How can a helix grip a surface made mostly of strands and loops, where nonpolar patches lie among charged side chains and exposed backbone? That is the problem posed by this site on YhbS, a predicted bacterial N-acetyltransferase.

Target sequence: MSYQLRPHTDADLPAMLACIRAAFAQYQGLLDPPSSAEQKTLEHVRAELRDAEALVAEQDGSLVGCVFLHRRAESVYIDRLSVLPSHRGLGIGDALLRALEKRARGQGARGLSLSVRLALEAQQDYYRRRGFAHASFGTHAGYAQPTYRNMFKPLTLASAQHEEAL

Starting minibinder, 66 residues: SGEDEEKWKEYQQEGKNLAKLLEDIIELFLNTPRSDEEAQAEIAEKLTAFLVFLLEHIDRVRKFLQ

Structure prediction before any mutation:
């Protein structure tokens, strides 16, 4: 009764979109501006992944979580970390982050970065507990005050030869 | 073009955010005793984030100007 992590394939895109929508549904009415996740189409996800990677979590042949990785010049930017509501509390999110971190170290990234809405205190705490710290504020167009923060987790340079690639 | 002007404004705001981050790090450094090892580690982490974001900002601006 374990889940497995793997890179996404094009066949995964519909299940990934469904997973993202299901995971973000819990934030409906809590975000200003509203999340764009509810309005994303399969075409939007496919376009986003032309220049990005995704990892998926699979249990019993079903996709139960995913995360997007955007390689930047010095870091990997994390986006759309999603776990089906029915599968929360099983450590899937942590496993996806750990696998992403291992992949980022293998790519020579100096750190991981992400953006999280200021309204989502539980999400900010989740990342703080995992070594992410506040780096800067951001503001959506049309707003006078910050609406999100960027967070950063430095990666120590991998010196161990035993680290396995994903 | 209007898209180019919007991107330039975004990079300008990015620069302001970087300046604020650096200012916060300097203030933390100036108010932290050297003997406080936990706070010194926090400063080192913030400096790493600043360096990464600065280099990525430079890379984006350089590519935009090409």
């Amino acid at each position: 009764m374990s889940y497995q992590l793997r890179p996404h394939t094009d066949a995964d895109l519909p299940a990934m979109l469904a997973c993202i929508r299901a995971a973000f549904a819990q934030y409906q009415g809590l975000l200003d501006p509203p999340s764009s996740a509810e309005q994303k189409t399969l075409e939007h996800v496919r376009a986003e992944l032309r220049d990005a990677e995704a990892l998926v979590a699979e249990q019993d042949g079903s996709l139960v979580g995913c995360v997007f990785l955007h390689r930047r010049a010095e870091s990997v930017y994390i986006d759309r970390l999603s776990v089906l509501p029915s599968h929360r509390g099983l450590g899937i999110g942590d496993a996806l982050l750990r696998a992403l971190e291992k992949r980022a170290r293998g790519q020579g990234a100096r750190g991981l970065s992400l953006s999280v809405r200021l309204a989502l205190e539980a999400q900010q705490d989740y990342y703080r507990r995992r070594g992410f710290a506040h780096a800067s504020f951001g503001t959506h167009a049309g707003y006078a005050q910050p609406t999100y923060r960027n967070m950063f987790k430095p990666l120590t340079l991998a010196s161990a030869q035993h680290e396995e690639a994903l | 073009s209007g898209e180019d002007e919007e991107k330039w404004k975004e990079y300008q705001q990015e620069g302001k955010n970087l300046a604020k981050l650096l200012e916060d790090i300097i203030e933390l450094f100036l108010n932290t005793p050297r003997s406080d090892e936990e706070a010194q580690a926090e400063i080192a982490e913030k400096l790493t984030a600043f360096l990464v974001f600065l280099l990525e900002h430079i890379d984006r601006v350089r590519k935009f100007l090409q």

The structures and binding effects described here may be plausible, but all are computed, not measured. Each mutant is compared with the parent sequence, meaning the best design so far.

Q: In the binder's first helix, Leu21 rests against target Ala135. What happens on changing leucine 21 to phenylalanine?

A: The mutant outperforms the start in silico and becomes the parent sequence. Phe21 reaches both Ala135 and Ser136, so the ring probably covers this strand better. Nearby, binder Gln13 gains a hydrogen bond to the target backbone at Thr139, while binder Asn17 loses one at Phe137.

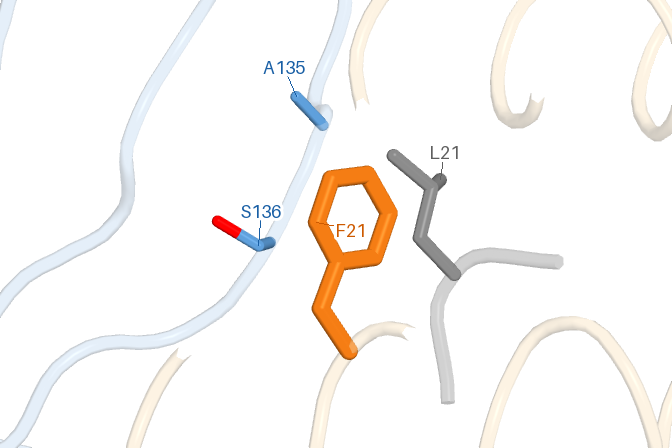
Leucine 21 to phenylalanine beside Ala135 and Ser136, with the old side chain gray, the new one orange and target residues blue. Dashes in these pictures mark polar contacts in a single prediction; a bond that most other predictions lack is treated as absent in the text.

Q: Binder Asn17 touches target Gly138 and hydrogen-bonds to Tyr148 and the Thr139 backbone. How does asparagine 17 to histidine fare?

A: It underperforms in silico. Histidine contacts Phe137 through Thr139 and bonds to Thr139, but both original hydrogen bonds disappear, as does that of binder Gln13. The smaller amide seems to fit these partners better.

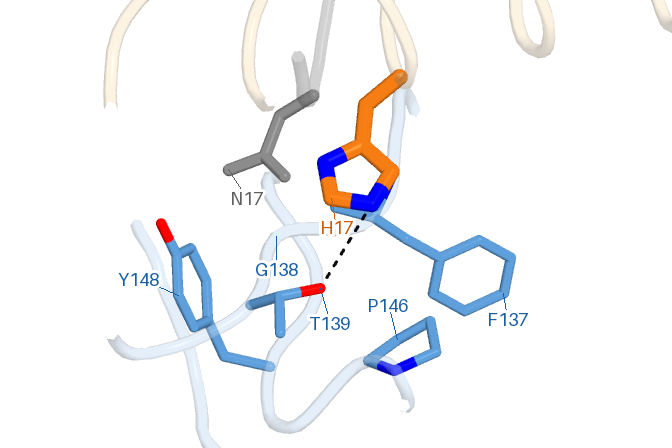
Asparagine 17 to histidine, with target Phe137, Gly138, Thr139 and Tyr148.

Q: Binder Gln13 contacts target Thr139 and Ala141, and Phe21 covers Ala135 and Ser136. What about glutamine 13 to tyrosine with phenylalanine 21 to lysine?

A: The pair underperforms badly in silico, and no reliable binding arrangement emerges. Losing the amide or putting a charge against the strand could be responsible.

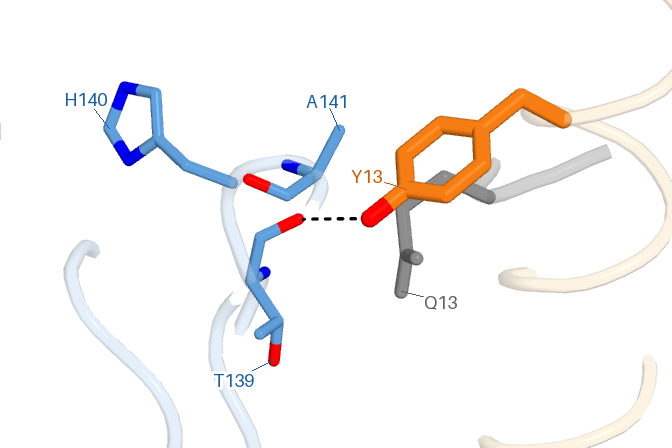
Glutamine 13 to tyrosine, with target Thr139, His140 and Ala141.

Q: In the second helix, binder Arg60 sits near another positive residue, target Arg72. Does arginine 60 to lysine matter?

A: Performance is about level in silico, so arginine stays. Lysine leaves the like charges close together, which may explain the tie.

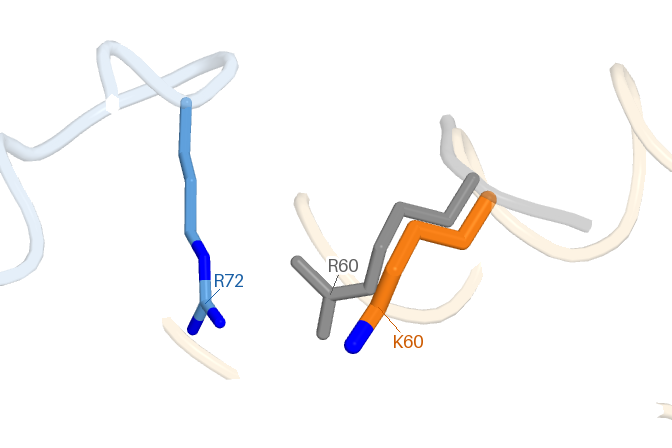
Arginine 60 to lysine, near target Arg72.

Q: Binder Glu45 has no stable partner, while Glu56 lies along the target's Arg72 to Ser75 loop, bonding to Ser75 and the backbone of Glu74 and Ser75. What follows from glutamate 45 to leucine plus glutamate 56 to aspartate?

A: This mutant far outperforms the parent sequence in silico, and both substitutions carry forward. Leu45 meets target Pro154, a natural nonpolar pairing. Asp56 bonds to Ser75 and the backbone of Ala73 and Glu74, perhaps holding the loop more firmly with its shorter side chain. Their contributions cannot be separated.

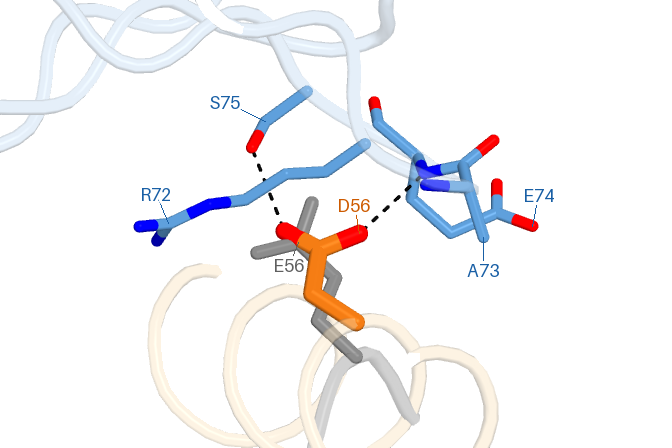
Glutamate 56 to aspartate, with target Arg72 through Ser75.

Q: Binder Gln13 lies along target Thr139 to Ala141, and Asp56 holds the Arg72 loop. Suppose we change glutamine 13 to serine and aspartate 56 to asparagine?

A: The result underperforms by a wide margin in silico. Ser13 makes no lasting contact, whereas Asn56 keeps the hydrogen bonds but no longer packs against Glu74. Shorter reach at 13, lost charge at 56, or both may be the cause.

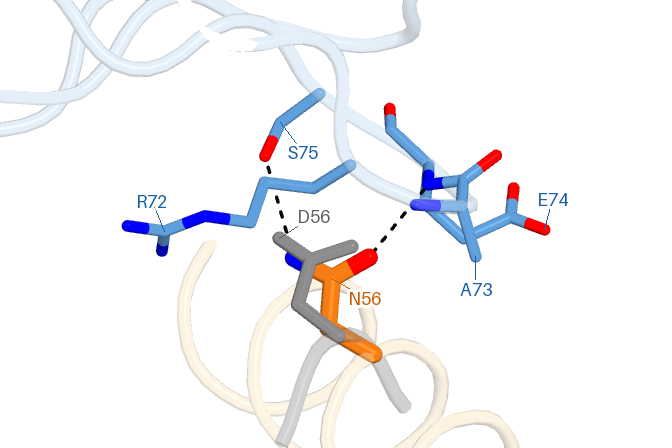
Aspartate 56 to asparagine, with target Arg72 through Ser75.

Q: Binder Val52 nestles among target Glu74, Arg110 and Phe152, one turn from the loop-bound Asp56. What of valine 52 to aspartate with aspartate 56 to tyrosine?

A: In silico, it underperforms severely, and the binder cannot be placed with confidence. Plausibly Glu74 repels the new carboxylate, or tyrosine crowds the loop.

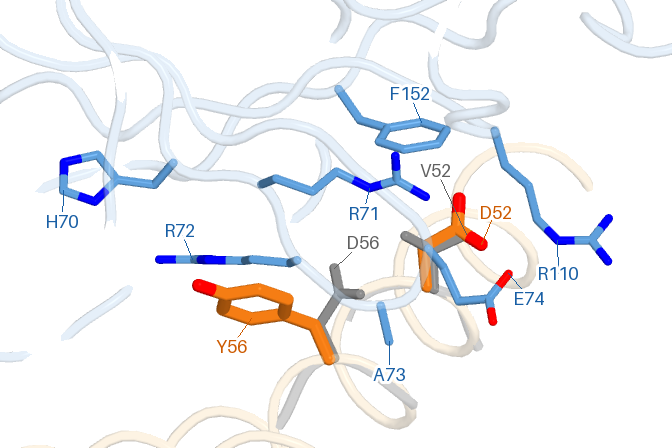
Valine 52 to aspartate and aspartate 56 to tyrosine, laid onto the earlier pose, with target Arg72, Glu74, Arg110 and Phe152.

Q: Binder Phe21 covers target Ala135 and Ser136, and Asp59 touches Ala73. How do phenylalanine 21 to glutamine and aspartate 59 to tyrosine do together?

A: They underperform in silico. Tyr59 adds contact with target Arg72, but Gln21 loses Ala135, and binder Lys46 loses a bond to that residue's backbone. A nonpolar preference at 21 would fit, though Tyr59 may share the blame.

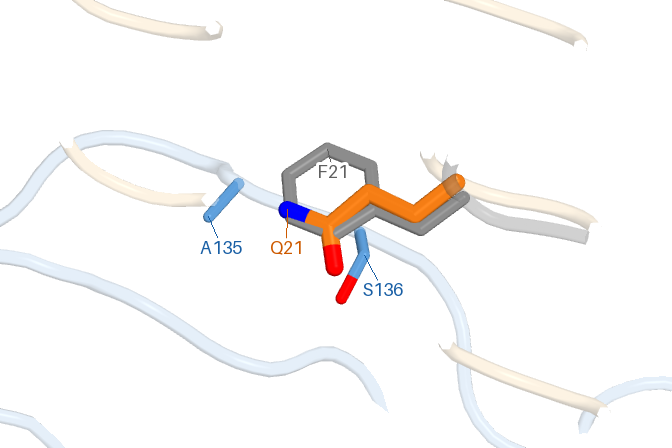
Phenylalanine 21 to glutamine, with target Ala135 and Ser136.

Q: Binder Gln13 bonds to the target's Thr139 backbone and touches His140 and Ala141. What does glutamine 13 to proline do?

A: This substitution underperforms in silico. Pro13 has no stable target contact, and the binder shifts. Proline lacks the side-chain amide and may also distort the helix.

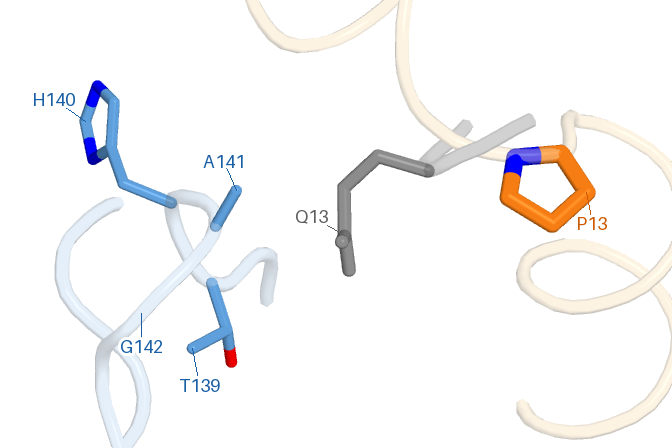
Glutamine 13 to proline, with target Thr139 through Gly142.

Q: Binder Asp56 hydrogen-bonds to target Ala73, Glu74 and Ser75. What comes of aspartate 56 to leucine?

A: Leucine greatly underperforms in silico, leaving no dependable model of the complex. It is branched like aspartate but has no charge or hydrogen-bond acceptor, suggesting that shape alone does not satisfy this loop.

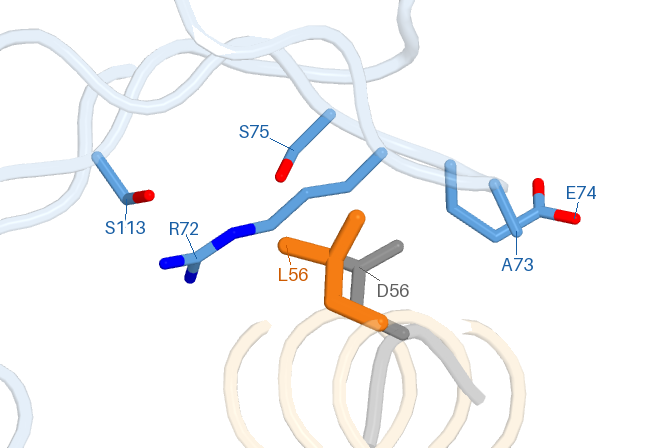
Aspartate 56 to leucine, laid onto the earlier pose, with target Arg72 through Ser75 and Ser113.

Q: Binder Glu14 has no regular target partner, and Arg60 now leans on target Arg72. What would you expect from glutamate 14 to tryptophan with arginine 60 to aspartate?

A: The mutant underperforms heavily in silico. Neither new residue engages the target, so no salt bridge to Arg72 appears, and binder Phe53 loses target Ser113 and Ala135. Arginine's packing may outweigh its charge, although Trp14 could also contribute.

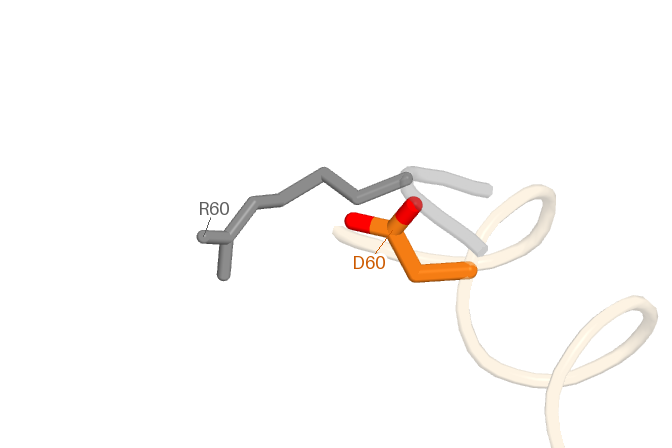
Arginine 60 to aspartate, with the old binder laid onto the new pose and no target residue close enough to draw.

Q: Binder Asn17 bonds to target Thr139 and Tyr148, while Phe53 sits against Ser113, Ala135, Asn150 and Phe152. How about asparagine 17 to aspartate plus phenylalanine 53 to methionine?

A: The two designs roughly tie in silico, and the parent sequence stays. Asp17 keeps only the Thr139 backbone bond, and Met53 only Ala135 and Asn150. The contacts do not explain this tolerance.

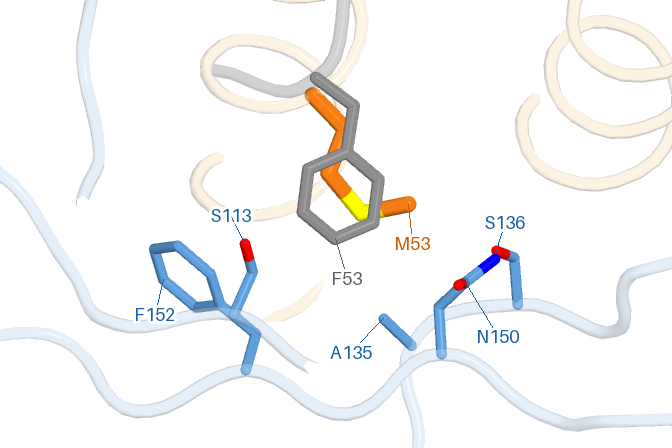
Phenylalanine 53 to methionine, with target Ser113, Ala135, Asn150 and Phe152.

Q: Binder Leu51 makes no persistent target contact, and Leu55 touches target Glu74. What happens with leucine 51 to serine and leucine 55 to proline?

A: Together they outperform the parent sequence in silico, and both are kept. Ser51 hydrogen-bonds to target Arg110, Pro55 still touches Glu74, and binder Val52 gains Ser75. The new bond may help, or proline, usually awkward in helices, may favorably adjust this one.

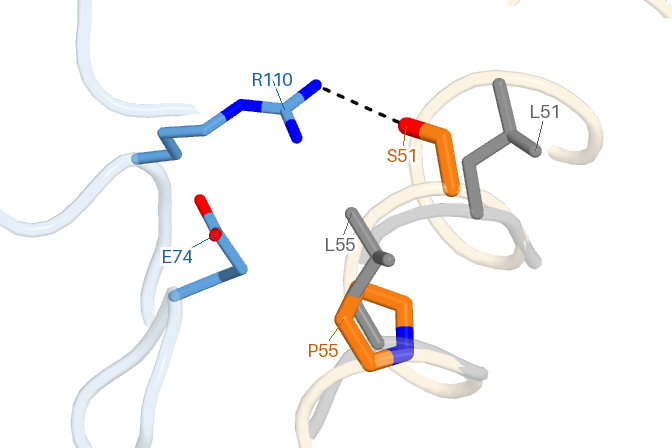
Leucine 51 to serine and leucine 55 to proline, with target Glu74 and Arg110.

Q: Binder Gln13 still holds the target's Thr139 loop, and Arg60 touches Arg72. Where do glutamine 13 to isoleucine and arginine 60 to aspartate lead?

A: This combination underperforms sharply in silico. The binder shifts, Ile13 meets target Asn150, Asp60 finds no partner, and binder Asn17 loses its hydrogen bonds. New contacts from binder Glu10 and Tyr11 apparently fail to compensate.

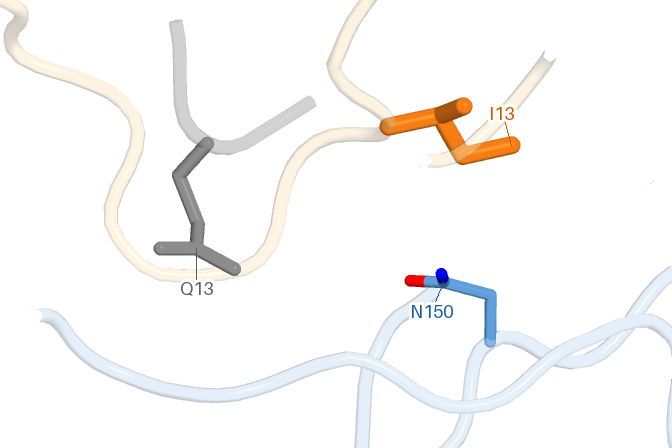
Glutamine 13 to isoleucine near target Asn150, with the old binder laid onto the new pose.

Q: Neither Arg34, in the binder's loop, nor Glu38, in its second helix, consistently touches the target. What about arginine 34 to lysine with glutamate 38 to alanine?

A: Little changes in silico, and neither is kept. The new residues also stay off the interface, which probably explains it.

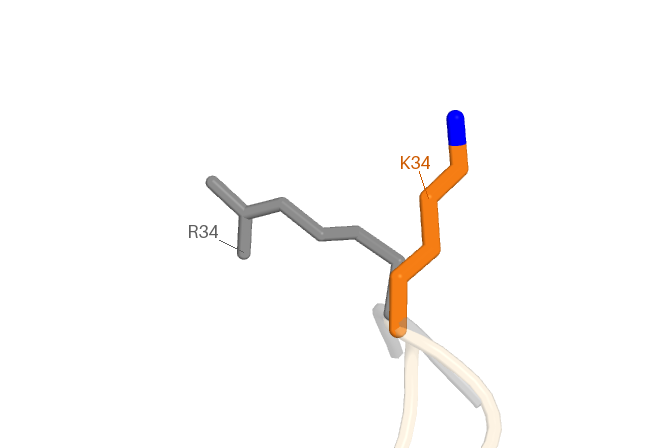
Arginine 34 to lysine, with no target residue near enough to show.

Q: Binder Ala49 rests on target Phe152, and Asp56 bonds to the Arg72 loop. How does alanine 49 to leucine fare alongside aspartate 56 to histidine?

A: In silico, the mutant underperforms by a long way, with no convincing bound position. Leucine may crowd Phe152, and histidine probably cannot replace the carboxylate.

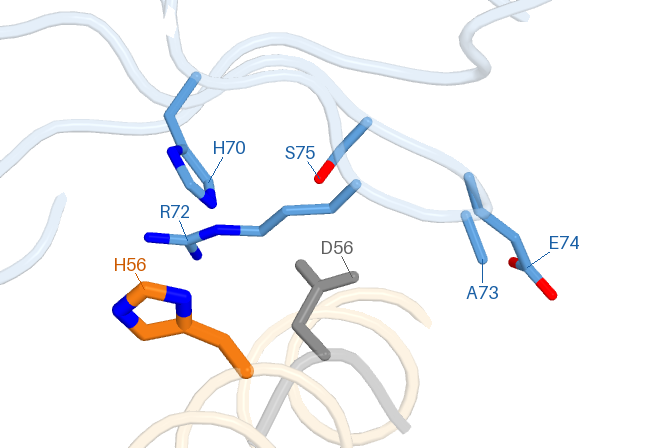
Aspartate 56 to histidine, with target His70 and Arg72 through Ser75.

Q: Besides its hydrogen bonds, binder Asp56 packs against target Arg72 and Glu74. What results from aspartate 56 to arginine?

A: Arginine strongly underperforms in silico and yields no trustworthy complex. Although Glu74 offers an opposite charge, the loop seems to need a compact hydrogen-bond acceptor, and arginine is a long donor.

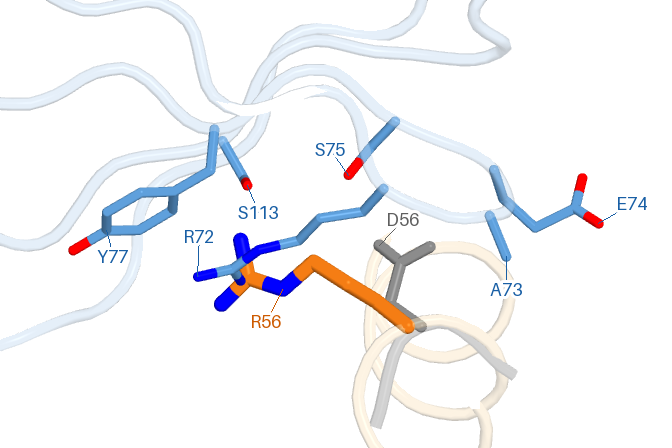
Aspartate 56 to arginine, laid onto the earlier pose, with target Arg72 through Ser75, Tyr77 and Ser113.

The best design carries Phe21, Leu45, Ser51, Pro55 and Asp56. It far outperforms the start in silico, and its interface is confidently predicted.

Final sequence: SGEDEEKWKEYQQEGKNLAKFLEDIIELFLNTPRSDEEAQAEIALKLTAFSVFLPDHIDRVRKFLQ

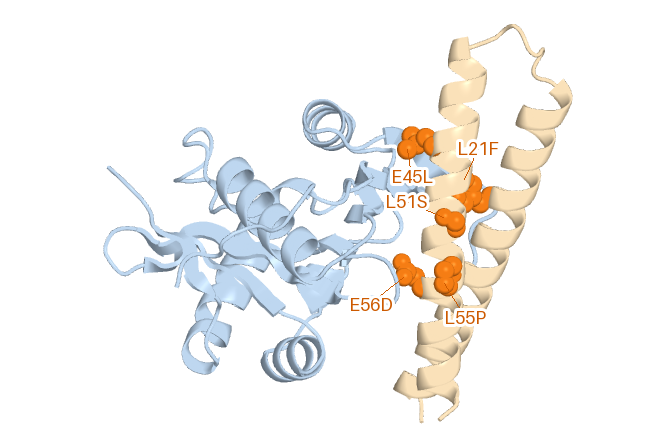
The final complex, with the target pale blue, the binder pale orange and side chains that differ from the start as orange spheres.

The predictions favor a short carboxylate at binder position 56, bonded to the target's Arg72 to Ser75 loop. Beside it they favor a nonpolar face, with Ala49, Val52 and Phe53 around target Phe152 and Leu45 on Pro154. Ser51 and Pro55 are supported only as a pair, as is the gain from Leu45 with Asp56. On the first helix, they favor an aromatic ring at 21 over target Ala135, with glutamine at 13 and a small polar residue at 17 bonding to the Thr139 backbone. Asp17 with Met53 is tolerated.

The predictions argue against leucine or arginine at 56, proline at 13 and histidine at 17. Evidence from paired substitutions also cautions against other non-acidic residues at 56, polar residues at 21, extra bulk at 49, and aspartate at 52 or 60.